Student: The target is a bacterial archease domain-containing protein: MKPRGYRLLPHTADIRLEVRGQDLAGLFATSVTSLFSLLTDRRRVRAAETRTLEVSGRDLEDRLFLLLREALLLFTVDRFLVRSARGKMNRSGVRVEVRGEAFDASRHHAFREIKAVTAHGMVVERIPGGFAARYVIDV
The starting binder is a nanobody: EVKLVESGGGLVQPGGSLRLSCAASGSTISDFLMGWYRQTPGKQRDLVADIDDGGGTKYGDSVKGRFTISRDNTKNTVYLQMNSLKPEDTAVYYCYGIDDDVRDYWGQGTQVTVSS

Predicted complex (target, then binder):
């Protein structure tokens, strides 16, 4: 497993994945870009516009869930595709700046529909060399 | 580290043809999305063409039907065949590559000038 990135885990119907980062800010940023890698080929998404996602939560799992839900809304509501992300942890929560562009059917192809991020069973844990998160994406 | 080196640029008359090459070193590019951007002074770089690892291509509107991108993974090289060149095609042409971690790699650029 790369020290940073994601991989798909076995699951019967939905997508279960593990995401890793060297610090929490990197973990959260990678969780966002991993979501968009499930949606499209991010290599074809230009870093033309910046958006900011900011959430507060009671613990790391709550913050990650809320962040991913906000990230999914960028696509489902705003039709915005994320190419890259940079995170910053703070006392009240997490802030992730994303760069990307609006969906354009002449240049982009959506691989699948993502219906929701599942909060039940979401885990964020310290591991050697950083942090890992595991969760399920409902497709 | 991946390095991209362009060649094949130069001066050509309107209606002429050029073939650009981009040789990569430091890693194989077989899994990369590879492409060409061009830039005129004072403007943003514009997509000319790209080609993914499965052979899928995209072209900028102004070059469709005139330019063809291809790749030869055994030579670690990407090509841009430019036909029916117009003065508007005058620009610095940059090779670029994107790996599966979505990291960008850029060449230094090669000048193409279309002028009588």
């Amino acid at each position: 497993m790369k020290p940073r990135g994601y991989r798909l885990l076995p699951h019967t119907a939905d997508i279960r994945l593990e995401v890793r980062g060297q610090d929490l800010a990197g973990l959260f940023a990678t969780s966002v870009t991993s979501l968009f890698s499930l949606l499209t080929d991010r290599r074809r998404v230009r870093a033309a516009e910046t958006r900011t996602l900011e959430v507060s939560g009671r613990d790391l799992e709550d913050r990650l869930f809320l962040l991913l839900r906000e990230a999914l809304l960028l696509f489902t509501v705003d039709r915005f595709l994320v190419r890259s992300a940079r995170g910053k942890m703070n006392r009240s929560g997490v802030r992730v700046e994303v760069r990307g562009e609006a969906f354009d059917a002449s240049r982009h192809h959506a691989f699948r529909e993502i219906k929701a991020v599942t909060a039940h069973g979401m885990v964020v844990e310290r591991i050697p060399g950083g942090f890992a998160a595991r969760y399920v994406i409902d497709v | 580290e991946v390095k991209l080196v362009e060649s094949g640029g130069g001066l050509v008359q309107p209606g002429g043809s050029l073939r650009l090459s981009c040789a990569a070193s430091g890693s194989t590019i077989s899994d990369f999305l590879m492409g060409w951007y061009r830039q005129t002074p004072g403007k943003q770089r514009d997509l000319v063409a790209d080609i993914d690892d499965g052979g899928g291509t995209k072209y900028g509107d102004s070059v469709k039907g005139r330019f063809t991108i291809s790749r030869d993974n055994t030579k670690n090289t990407v090509y841009l065949q430019m036909n029916s060149l117009k003065p508007e095609d005058t620009a610095v042409y940059y090779c670029y590559g994107i790996d599966d971690d979505v990291r960008d790699y850029w060449g230094q650029g090669t000048q193409v000038t279309v002028s009588s």
How does it sit on the target?

Tutor: All structures and effects on binding here are computed, with nothing measured. Numbering runs sequentially along each chain, without an antibody scheme.

The binder gathers around an arginine-rich target loop. Target R43 forms a salt bridge with binder D53, hydrogen-bonds to the backbone of D31, and lies against L33, I98 and V102. Target R44 pairs with binder D50 and D52, hydrogen-bonds to the backbone of G56, and rests against L33 and K58. D52 also sits near a like charge, target D41. In CDR3, V102 meets target R42 and R83, while D101 and D104 form salt bridges with target K2 and R83, respectively.

Student: What does the first trial, S30->A/F32->L in CDR1, do?

Tutor: It ranks higher and becomes the incumbent, the best design so far and the base for further swaps. Position 30 has no steady target contact either way, and leucine at 32 only grazes target R43, as phenylalanine does. Binder V102 loses its packing against R43. These contacts don't explain the gain, and neither swap can be credited alone.

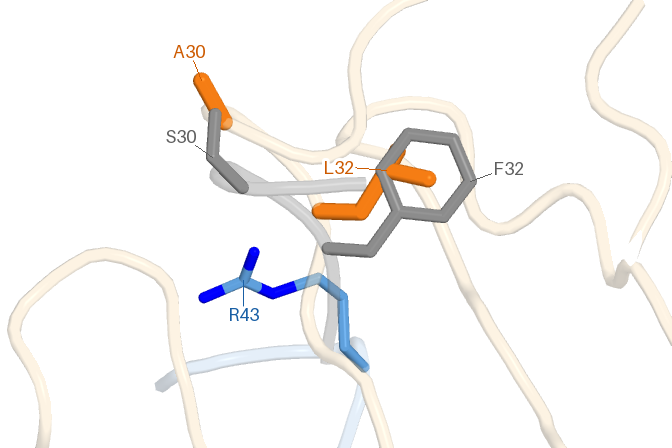
S30->A/F32->L is shown with target R43, with old side chains gray, new ones orange and target residues blue. The close-ups each come from a single predicted structure, whose polar contacts are dashed; only those that persist from model to model count as bonds in the text.

Student: What about L32->S/I98->A, in CDR1 and CDR3?

Tutor: The calculation disfavors it, so L32 and I98 stay. Position 32 still brushes target R43, and alanine at 98 still lies against it. New contacts appear, including binder L47 against target R107 and a hydrogen bond from binder Y96 to the R43 backbone. Both swaps remove hydrophobic bulk, which may outweigh those additions.

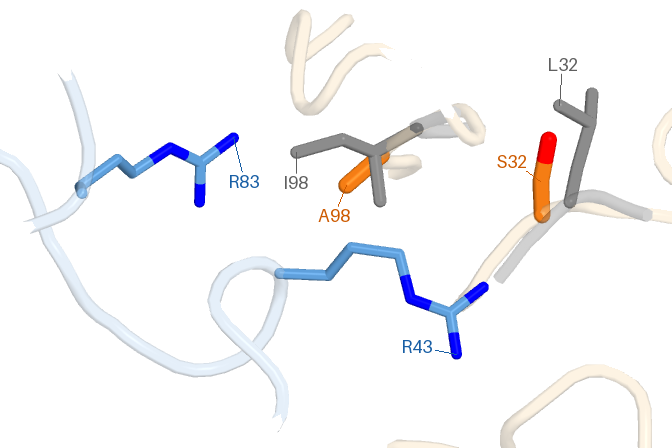
L32->S/I98->A is shown with target R43 and R83.

Student: And D52->G in CDR2 with V102->F in CDR3?

Tutor: That ranks far lower and is dropped. The binder can no longer be placed with confidence, so its new contacts are unknown. Glycine cannot keep the salt bridge to target R44, and phenylalanine may be too large for valine's place against target R42 and R83.

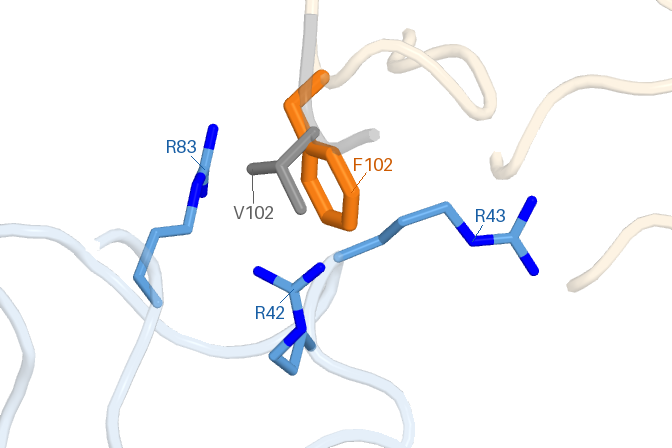
V102->F is shown with target R42, R43 and R83.

Student: How does D52->P fare alone?

Tutor: It is predicted to be harmless, ranking about level, and the incumbent stays. Proline rests against target R44 in place of the salt bridge. Perhaps losing that attraction is offset by removing the repulsion from target D41.

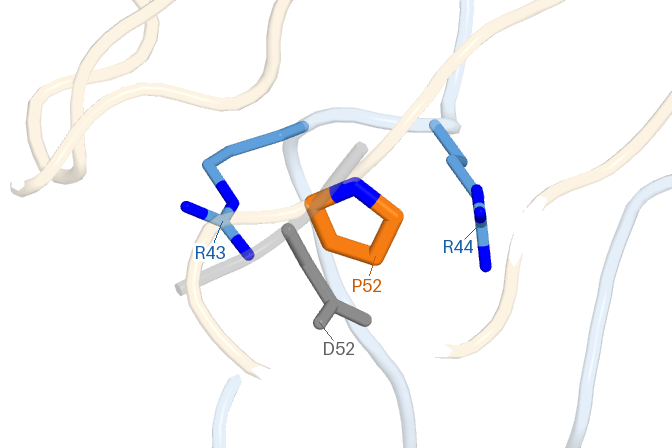
D52->P is shown with target R43 and R44.

Student: What happens with D52->H/G56->W, both in CDR2?

Tutor: The pair is strongly disfavored by the calculation and discarded. In the incumbent both positions hold target R44, through a salt bridge and a backbone hydrogen bond, whereas this variant has no reliable placement. Two bulky rings might crowd that arginine.

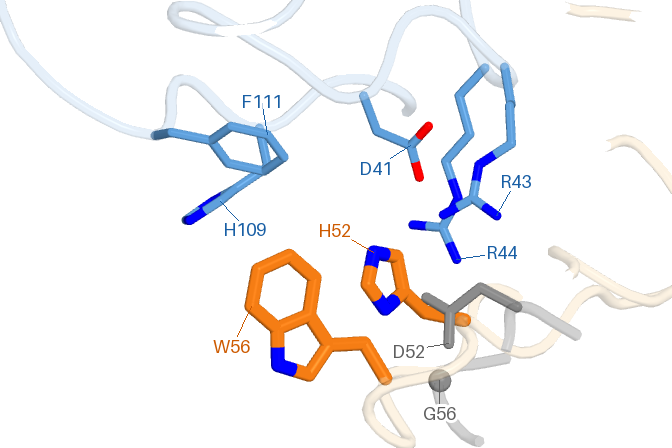
D52->H/G56->W is shown with target D41, R43, R44, H109 and F111.

Student: What does D53->P do in the same loop?

Tutor: It ranks lower, so D53 stays. The salt bridge to target R43 gives way to a glancing touch. Binder L47 reaches target R107, binder Y96 hydrogen-bonds to target R83, and binder D52 escapes target D41, but these apparently cannot replace the charge pair.

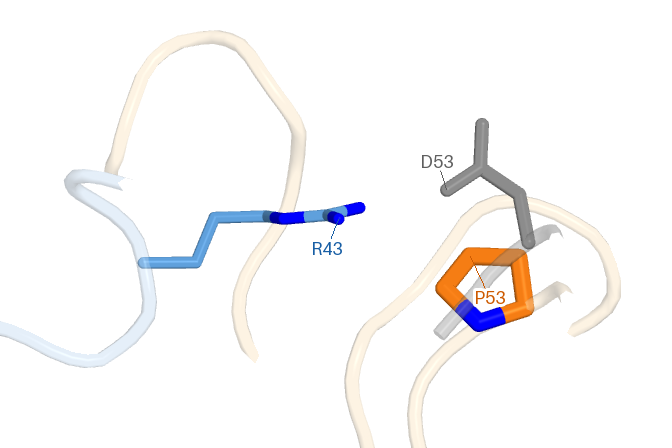
D53->P is shown with target R43.

Student: And D53->I?

Tutor: Isoleucine is predicted to be very harmful and is not kept. No dependable arrangement of the complex emerges. Like proline, it cannot pair with the charge of target R43, which suggests that the acid at 53 matters.

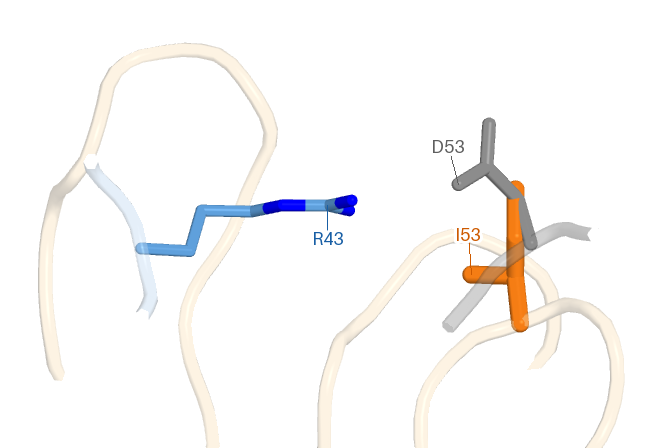
D53->I is shown with target R43.

Student: How about K58->R, further along CDR2?

Tutor: This swap is favored by the calculation and joins the incumbent. Lysine simply leans on target R44, while arginine lies against both R44 and R107 and hydrogen-bonds to their backbones. Its flat guanidinium group offers several hydrogen-bond donors, which probably compensate for bringing positive charges close together.

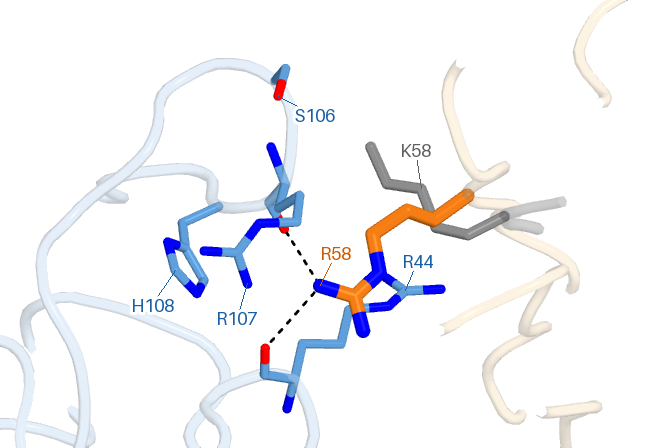
K58->R is shown with target R44, S106, R107 and H108.

Student: What comes of G56->S/I98->V?

Tutor: They are predicted to be helpful together, and both carry forward. Serine keeps the backbone hydrogen bond to target R44, valine still rests on target R43, and binder V102 regains its contact with R43. A slightly smaller residue at 98 may let CDR3 settle around that arginine, though neither swap is tested alone.

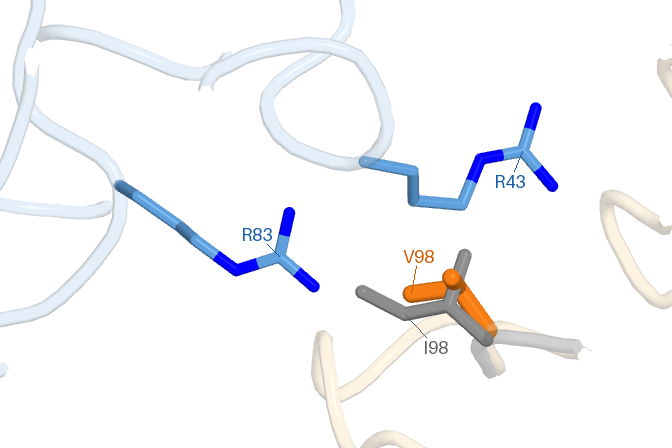
I98->V is shown with target R43 and R83.

Student: Back in CDR1, what about L33->F?

Tutor: It ranks far below the incumbent, so leucine stays. Phenylalanine also lies against target R43 and R44, but binder D50 loses the packing it has on R44 in the incumbent, while binder D101 gains a salt bridge to target K2. The rigid ring may fit the two arginines poorly, though the contacts hardly explain so large a drop.

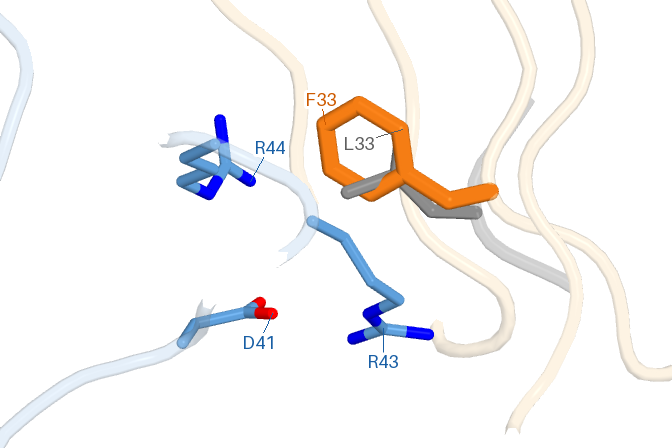
L33->F is shown with target D41, R43 and R44.

Student: How does D53->E/V102->D compare?

Tutor: The calculation disfavors it, and neither swap is kept. Glutamate preserves the salt bridge to target R43. Aspartate at 102 trades valine's packing against target R42, R43 and R83 for a salt bridge to R42, and binder R103 comes near a like charge, target R4. Lost packing is a plausible cause, but the longer acid at 53 could contribute.

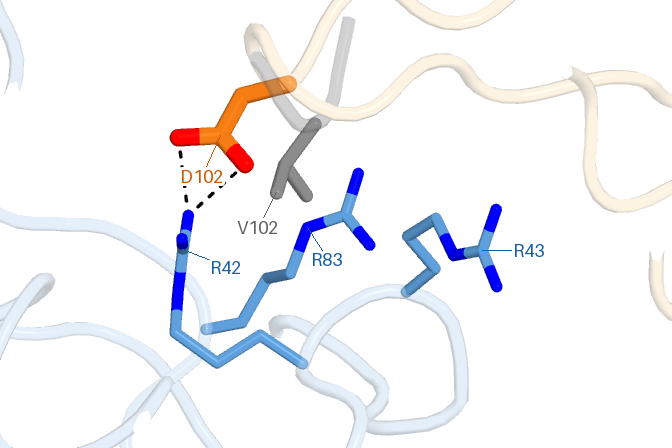
V102->D is shown with target R42, R43 and R83.

Student: What does D52->A do?

Tutor: It ranks about the same, leaving the incumbent in place. Alanine only skims target R43 and R44, so both the salt bridge and the repulsion from target D41 disappear. Binder S56 gains a hydrogen bond to R44, which may help balance the exchange.

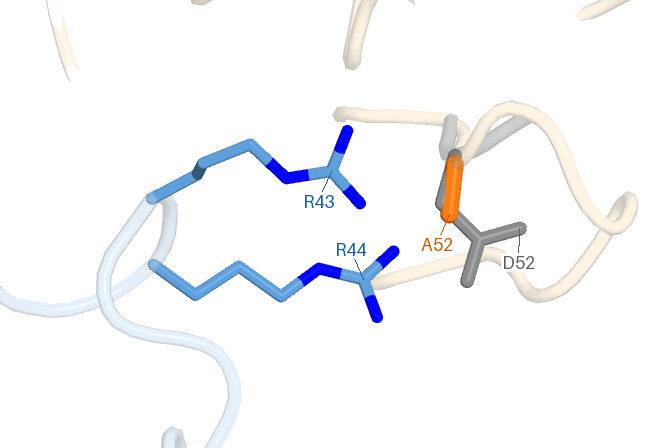
D52->A is shown with target R43 and R44.

Student: What about R58->P?

Tutor: Proline is predicted to be very harmful, and R58 stays. It still leans on target R44, but loses the contact with target R107 and the hydrogen bonds to both backbones. Binder S56 also loses its backbone hydrogen bond to R44. The backbone of binder D31 gains one to target R43, which apparently cannot make up for that network.

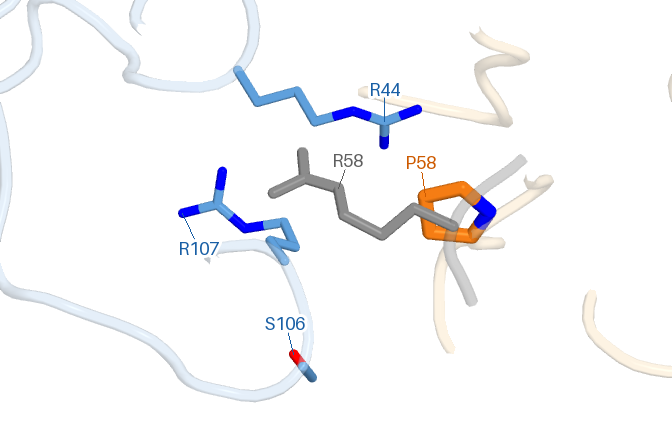
R58->P is shown with target R44, S106 and R107.

Student: And the combination A30->S/D52->A?

Tutor: This is predicted to be harmless, ranking about level, and the incumbent is unchanged. Alanine at 52 again gives up the salt bridge to target R44 while binder S56 gains a hydrogen bond there, and position 30 still has no lasting target contact. Since restoring serine makes little difference, F32->L may be the more useful swap of the first trial.

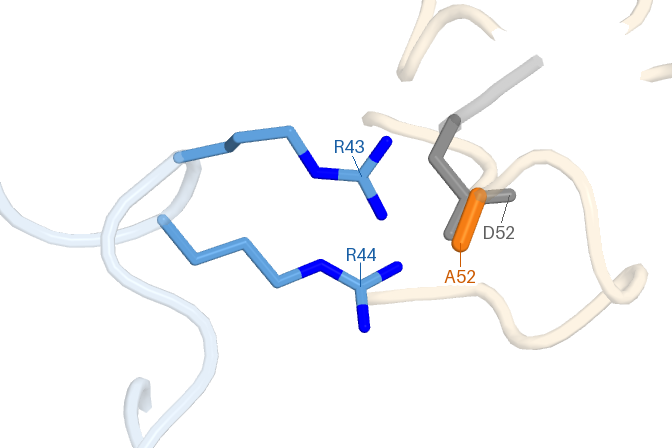
D52->A is shown with target R43 and R44.

Student: How does D31->E/V102->E fare, in CDR1 and CDR3?

Tutor: It ranks far lower and is dropped. Either acid at 31 only grazes target R43. Glutamate at 102 lies against target R42 and pairs with its charge, but loses valine's packing against target R43 and R83. This spot seems to suit a compact nonpolar residue better than an acid, although no swap at 102 is tested alone.

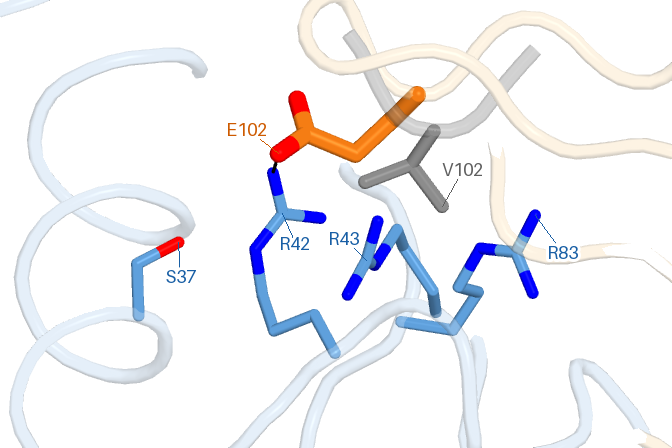
V102->E is shown with target S37, R42, R43 and R83.

Student: What happens with D52->H/T57->Y in CDR2?

Tutor: The calculation strongly disfavors it, so the incumbent stays. Histidine loses the salt bridge and only brushes target D41, R43 and R44. Tyrosine, like threonine, hardly reaches R44. Binder S56 gains a hydrogen bond to R44, and binder D101 pairs with target K2. Since alanine and proline are tolerated at 52, the lost bridge is unlikely to be the whole cause. Added bulk may matter, but the contacts don't settle it.

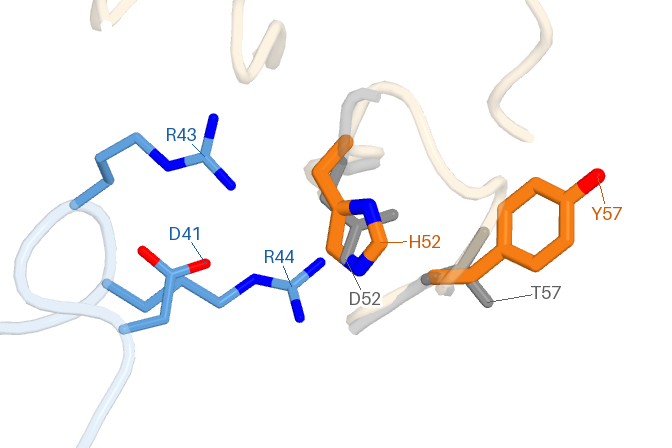
D52->H/T57->Y is shown with target D41, R43 and R44.

Student: And D53->K/S56->P?

Tutor: That pair ranks far below the incumbent and is discarded. Lysine puts a positive charge beside target R43 in place of the salt bridge, and proline loses the backbone hydrogen bond to target R44. Binder D52 switches its salt bridge from R44 to R43, binder Y37 meets target R46, and binder D101 pairs with target K2. Both charge repulsion and a weaker hold on R44 could contribute.

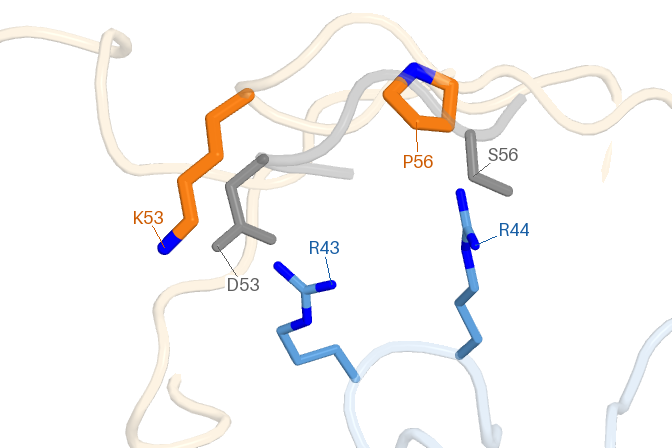
D53->K/S56->P is shown with target R43 and R44.

Student: Which design is best overall?

Tutor: It is the incumbent carrying S30->A/F32->L/G56->S/K58->R/I98->V. It ranks far higher than the start, and its predicted interface is moderately confident. Its sequence is: EVKLVESGGGLVQPGGSLRLSCAASGSTIADLLMGWYRQTPGKQRDLVADIDDGGSTRYGDSVKGRFTISRDNTKNTVYLQMNSLKPEDTAVYYCYGVDDDVRDYWGQGTQVTVSS

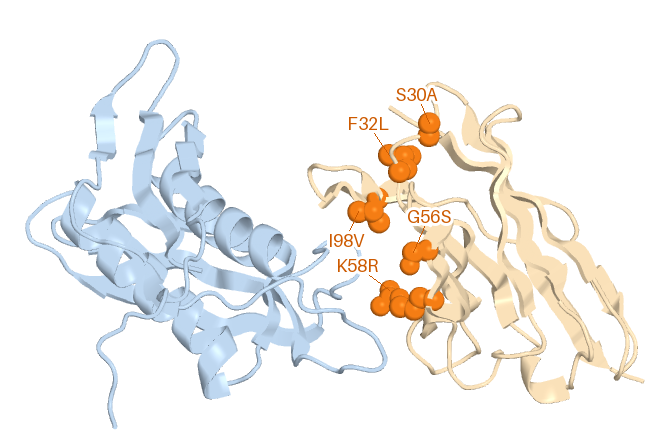
The whole final complex is shown with the target pale blue, the binder pale orange and the side chains that differ from the start as orange spheres.

Student: What does this target want from a binder?

Tutor: The predictions favor surrounding target R43 and R44 with both acids and modestly sized nonpolar side chains, which suits arginine's charged tip and long hydrocarbon stem. Aspartate at binder 53 pairs with R43, and every variant that replaces it ranks lower. Binder D50 and D104 pair with target R44 and R83, though neither is varied. Leucine at 33 and valine at 98 and 102 supply the packing, while arginine at 58 hydrogen-bonds to the backbones of target R44 and R107. A small residue at 56 keeps its backbone hydrogen bond to R44, and position 52 tolerates alanine or proline in place of its acid.

The predictions disfavor removing the acid at 53, phenylalanine at 33 and proline at 58. Less certainly, because those swaps come in pairs, they also disfavor acids at 102 and bulky rings at 52, 56, 57 or 102. Even on this positively charged surface, they favor keeping close packing over trading it for another salt bridge.